# Editing a minibinder against pyridoxamine 5'-phosphate oxidase

The target is pyridoxamine 5'-phosphate oxidase from Actinomycetes.

Target sequence: MADDEAKKVAELVKTIRIAMLTTTSVDGGLRSRPLATQEVEFDGDVYFIVERDSSVVADVATHPQVNVAYVDDSTWVSLSGVARAVDDTAKLAELWNTFTDAWMKGGPDDPSNLLLHVDARSAEYWDAPGAKVVQLANLVKAKVTGHRVEGDTGKVEM

Starting binder sequence: SGFDEEQIRKALKIFRLFARYVLRELGFSDEEVERIGEERLKIVEKQLREIVKDPNVSPMIVMLNFIFMMKEFLREAEEEARRRNQ

All structures and outcomes described here come from model predictions, not from experiments.

## 1. F66W

When introduced into this binder, F66W is predicted to improve binding to the target. In the binder's third helix, F66 lies against target F99 and W103. Tryptophan keeps both partners and also reaches A102, so its broader ring probably covers this nonpolar patch more fully. Neighboring contacts shift too: binder L48 meets W103 and M60 meets M104, while Q7 loses a hydrogen bond to the backbone of A102. The edit is carried forward.

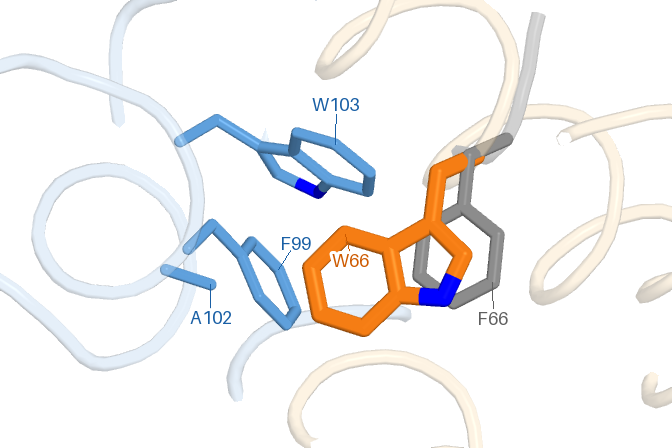
F66W beside target F99, A102 and W103, with the old side chain in gray, the new one in orange and target residues in blue. Throughout, dashed lines are the polar contacts of just the one model drawn; some don't hold up in repeat predictions, and the text doesn't count them.

## 2. I61E

After I61E, the binder is expected to hold the target far more loosely than the best design so far does. I61, early in the third helix, rests on target P34, whereas glutamate finds no lasting partner. A charged side chain is probably a poor match for the nonpolar proline ring. Binder L48, M60 and M63 also lose contacts around target W103. I61 stays.

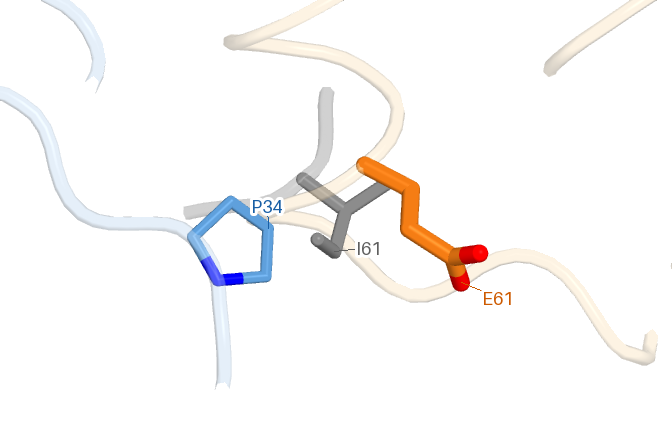
I61E with target P34.

## 3. L64M

The L64M variant is set against the best design so far, and its predicted binding is much inferior. From the third helix, L64 touches target I18 and the strand residues P34, L35 and A36. Methionine retains only I18. Although it is just as suited to a nonpolar setting, its flexible, unbranched chain apparently fails to hold the P34 to A36 stretch. The edit is discarded.

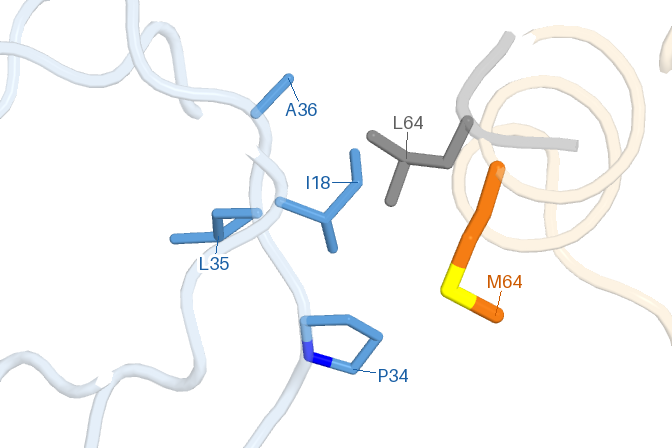
L64M with target I18, P34, L35 and A36.

## 4. A11Y

In this binder, A11Y is predicted to impair binding severely. A11, in the first helix, sits against target W103. Tyrosine keeps that contact, adds A102 and forms a hydrogen bond to the W103 backbone, but binder L48 loses W103 and M63 loses T100. The large ring may prevent the surrounding residues from closing on the target, at a cost greater than its own gains. A11 is retained.

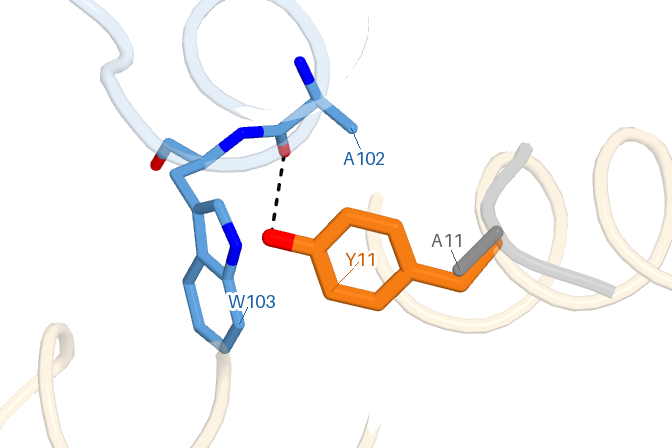
A11Y with target A102 and W103.

## 5. L64Y

With L64Y, the binder is expected to hold the target about as tightly as the best design so far does. Tyrosine gives up leucine's contact with target I18, but stays against P34, L35 and A36 and adds a hydrogen bond to the A36 backbone. The gain and loss may roughly cancel. Together with L64M, this suggests that engaging the strand matters more than touching I18. Leucine remains.

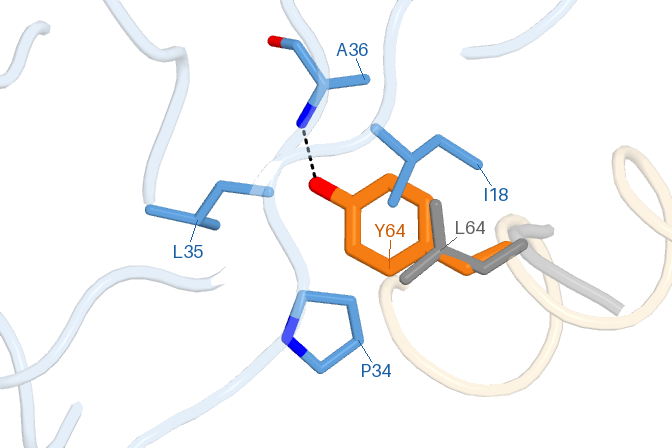
L64Y with target I18, P34, L35 and A36.

## 6. F18M

Compared with the best design so far, the F18M variant has inferior predicted binding. F18, in the binder's first helix, spans V9, A10 and V13 on a target helix. Methionine no longer reaches V13, and binder A11 and L48 lose touch with W103. A broad, rigid ring seems to cover these small nonpolar residues better than a slender chain does. F18 is kept.

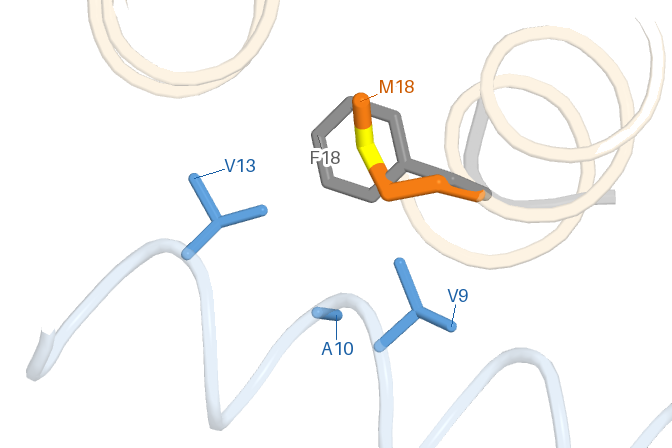
F18M with target V9, A10 and V13.

## 7. F68Y

Introducing F68Y is predicted to impair binding. Neither residue at this third-helix position makes a persistent contact with the target, and the only change elsewhere is that binder M60 loses target M104. The contacts do not explain why the added hydroxyl is unfavorable. The edit is dropped.

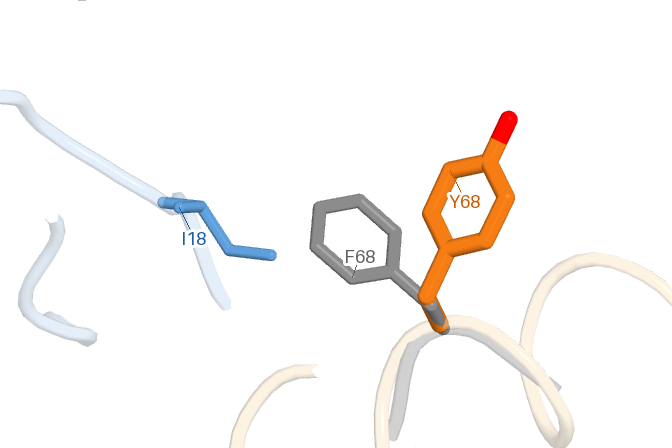
F68Y near target I18.

## 8. K71E

After K71E, the modelled hold on the target is far looser, and the binder can no longer be placed with confidence. K71, in the third helix, lies against target V13 and I16 and forms hydrogen bonds to their backbones. Lysine's positive amino group can donate such bonds to the carbonyls exposed where a helix ends, whereas glutamate cannot and would tend to be repelled. Losing this anchor is a likely cause, although the variant offers no reliable structure to confirm it. K71 stays.

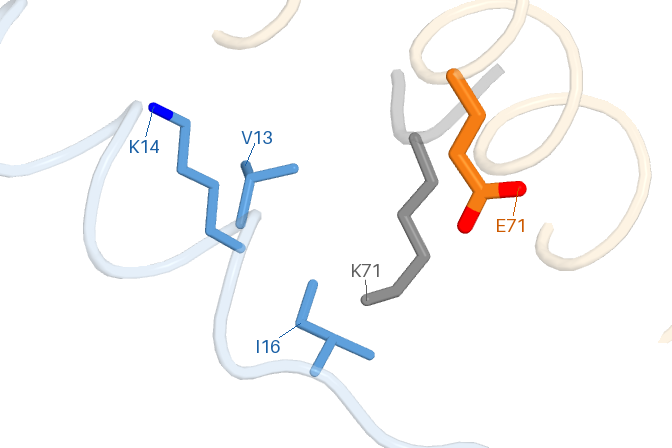
K71E with target V13, K14 and I16.

## 9. V22T

The V22T variant is weighed against the best design so far, and its predicted binding is inferior. Valine and threonine have similar shapes, and from this first-helix position both only graze target A10. Farther away, binder M60 and M63 lose contacts, and K71 comes close to the similarly charged target R17. The polar hydroxyl may disturb how the binder's helices sit, but the local contacts give no clear explanation. V22 is retained.

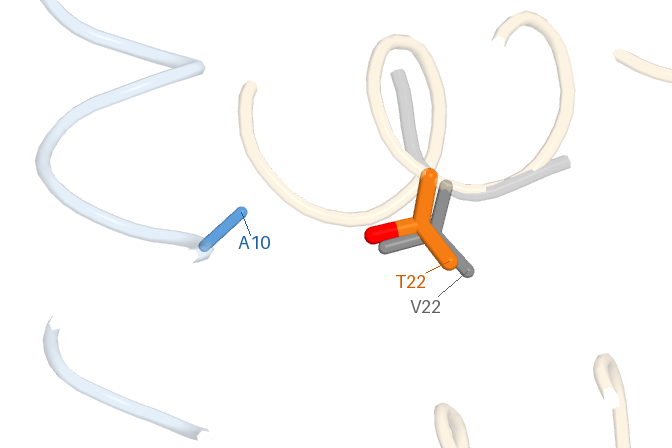
V22T near target A10.

## 10. A11V

When placed in this binder, A11V is predicted to impair binding sharply. Valine loses alanine's contact with target W103 and merely brushes A102. Binder L48 again loses W103, while M60 and I61 lose M104 and P34. Even this modest, branched enlargement appears to be more than the site can accommodate. Alanine stays.

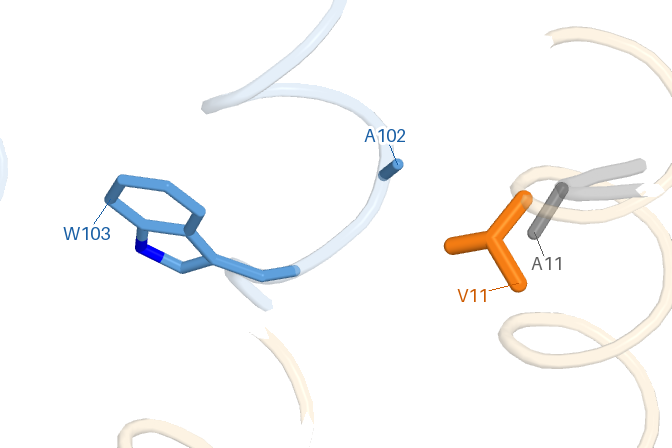
A11V with target A102 and W103.

## 11. M60S

Following M60S, the binder is expected to hold the target more tightly than the best design so far does. M60, near the start of the third helix, touches target L35 and M104. Serine gives up L35, keeps M104 and forms hydrogen bonds to target E51 through both its side chain and its backbone. A small hydroxyl and a backbone amide at the start of a helix are natural partners for a carboxylate. These bonds probably outweigh the lost nonpolar contacts, which include that of binder I61 with P34. M60S joins F66W in the design.

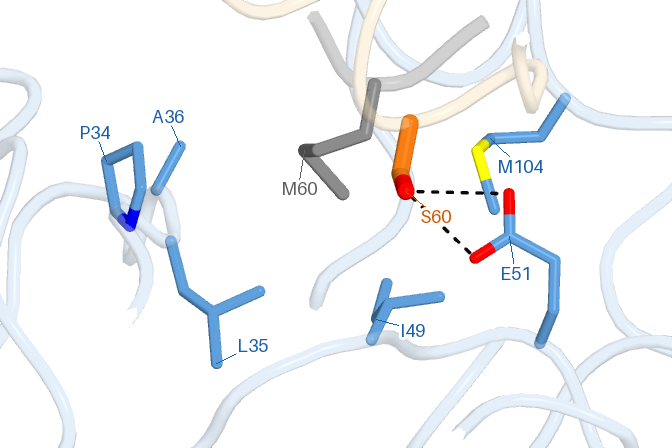
M60S with target P34, L35, A36, I49, E51 and M104.

## 12. Q7K

Set beside the best design so far, the Q7K variant is indistinguishable in predicted binding. Q7, in the first helix, only skims target A102 and W103. Lysine does the same and also brushes M104, while binder M63 gains a contact with M104. Both side chains are long and polar, and apparently contribute little at this edge of the interface. Q7 remains.

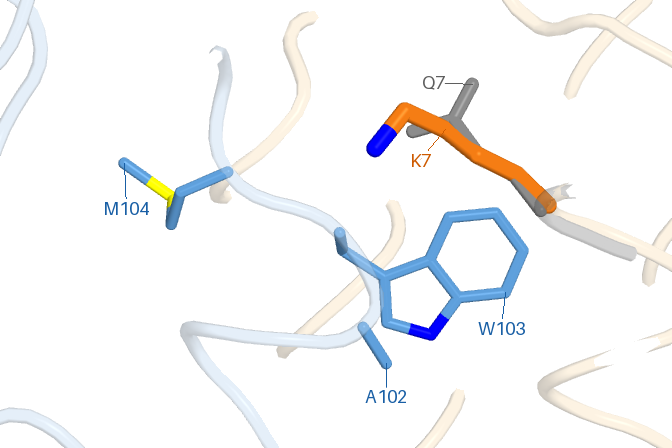
Q7K with target A102, W103 and M104.

## 13. L64T

In the current binder, L64T is predicted to improve binding. Threonine preserves leucine's contacts with target I18, P34 and L35, and replaces the nonpolar contact at A36 with a hydrogen bond to its backbone. Binder I61 now also reaches target R33. Threonine thus seems to combine what the earlier substitutions offered separately: it keeps I18, as methionine did, and bonds to the strand, as tyrosine did. Those variants lacked M60S, so the comparison is imperfect. L64T is carried forward.

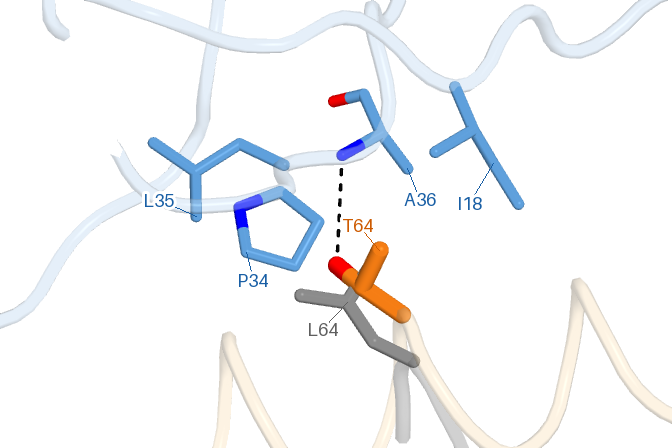
L64T with target I18, P34, L35 and A36.

## 14. A11L

After A11L, the binder is expected to grip the target far more loosely than the best design so far does. Leucine still touches target W103, and binder Q7 and P59 make new contacts nearby, but L48 loses W103 and S60 loses M104. Tyrosine, valine and leucine at position 11 all separate L48 from W103. This shared loss suggests that alanine's value lies in leaving room for the target's tryptophan. A11 is kept.

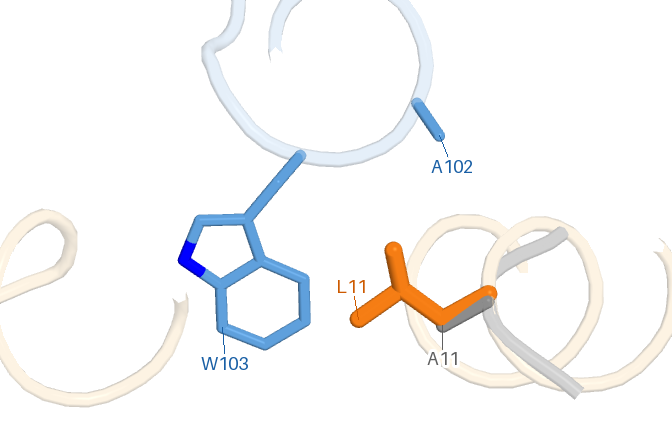
A11L with target A102 and W103.

## 15. D4W

The D4W variant is compared with the best design so far, and its predicted binding is much the same. D4, in the binder's opening loop, has no lasting target contact. Tryptophan reaches target W103, but binder F3 moves from W103 to K105. One aromatic ring appears simply to replace another, and a regained hydrogen bond from Q7 to the A102 backbone brings no clear benefit. The edit is not adopted.

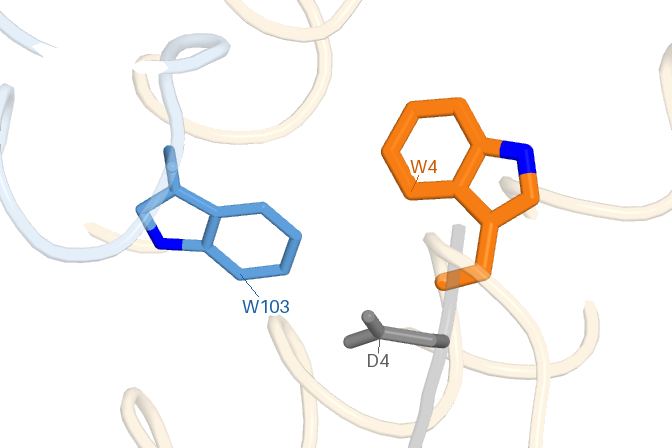
D4W with target W103.

## 16. L17M

Introducing L17M has no clear effect on predicted binding. L17, in the first helix, lies against target E5 and A6. Methionine keeps both and extends to V9. Either nonpolar chain seems adequate here, and the extra contact is not enough to distinguish them. L17 stays.

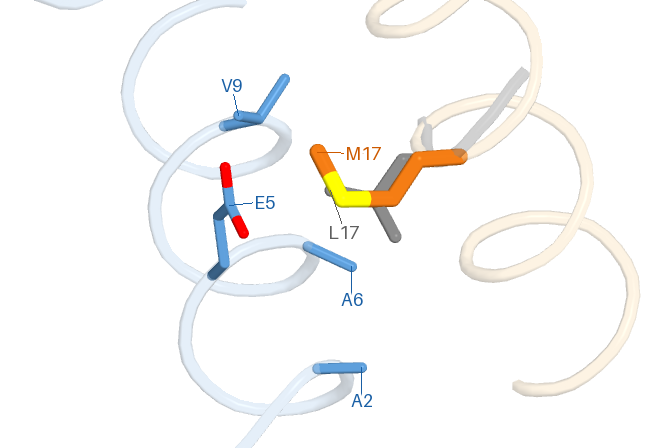
L17M with target A2, E5, A6 and V9.

## 17. L41A

With L41A, the binder is expected to hold on about as tightly as the best design so far does. Position 41 lies in the second helix, and neither leucine nor alanine makes a sustained contact with the target. Shortening the side chain leaves the interface unchanged, which fits the neutral outcome. L41 is retained.

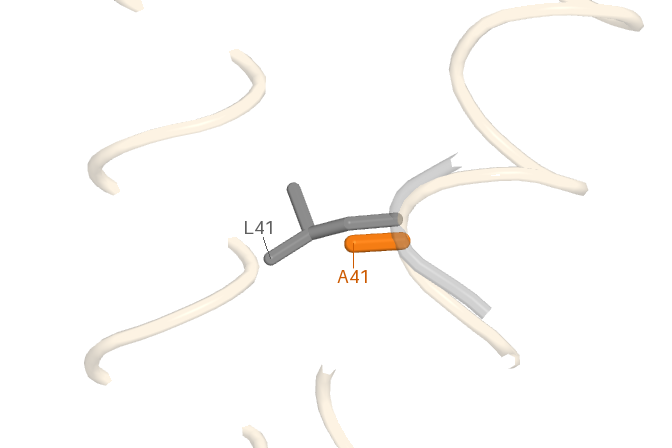
L41A, with no target residue close enough to draw.

## 18. D30E

Against the best design so far, the D30E variant is indistinguishable in predicted binding. This second-helix position lies away from the target, and glutamate keeps aspartate's negative charge without gaining a partner. D30 remains.

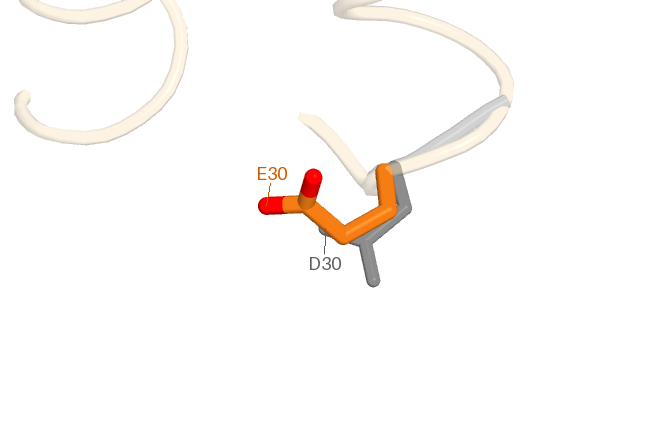
D30E, with no target residue near enough to show.

## The final design

The best design overall is F66W/M60S/L64T, from variant 13. Its interface is modelled with confidence, and its predicted binding is far better than that of the starting binder.

Final binder sequence: SGFDEEQIRKALKIFRLFARYVLRELGFSDEEVERIGEERLKIVEKQLREIVKDPNVSPSIVMTNWIFMMKEFLREAEEEARRRNQ

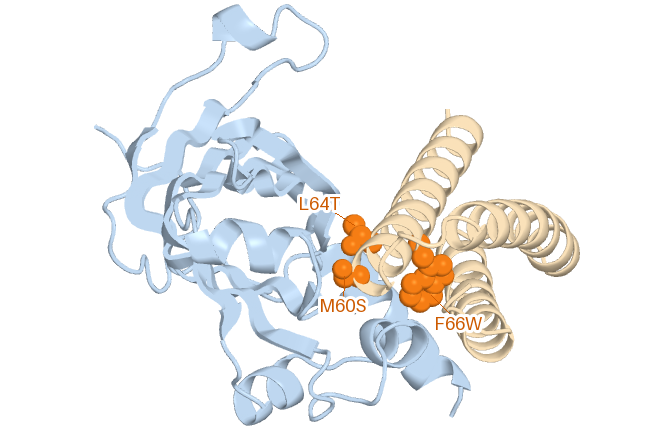
The final complex, with the target in pale blue, the binder in pale orange and the side chains that differ from the start as orange spheres.

## What the target asks of a binder

The predictions favor a close nonpolar fit around target F99 and W103, with tryptophan at binder position 66 and a small alanine at 11 that leaves room for L48 to reach W103. Along the target helix bearing V9, A10 and V13, they favor a broad aromatic ring at binder position 18. Against target P34, they favor nonpolar isoleucine at 61.

They also favor well-placed hydrogen bond donors on the binder: serine at 60 for target E51, threonine at 64 for the A36 backbone, and lysine at 71 for the backbones of V13 and I16. The edits tried at binder positions 4, 7, 17, 30 and 41 make little predicted difference.

The changes to avoid, by these predictions, are larger side chains at binder position 11, negative charge at 61 or 71, methionine at 18 or 64, and an added hydroxyl at 22 or 68. A new contact counts for little if making it displaces the residues that already hold the interface together.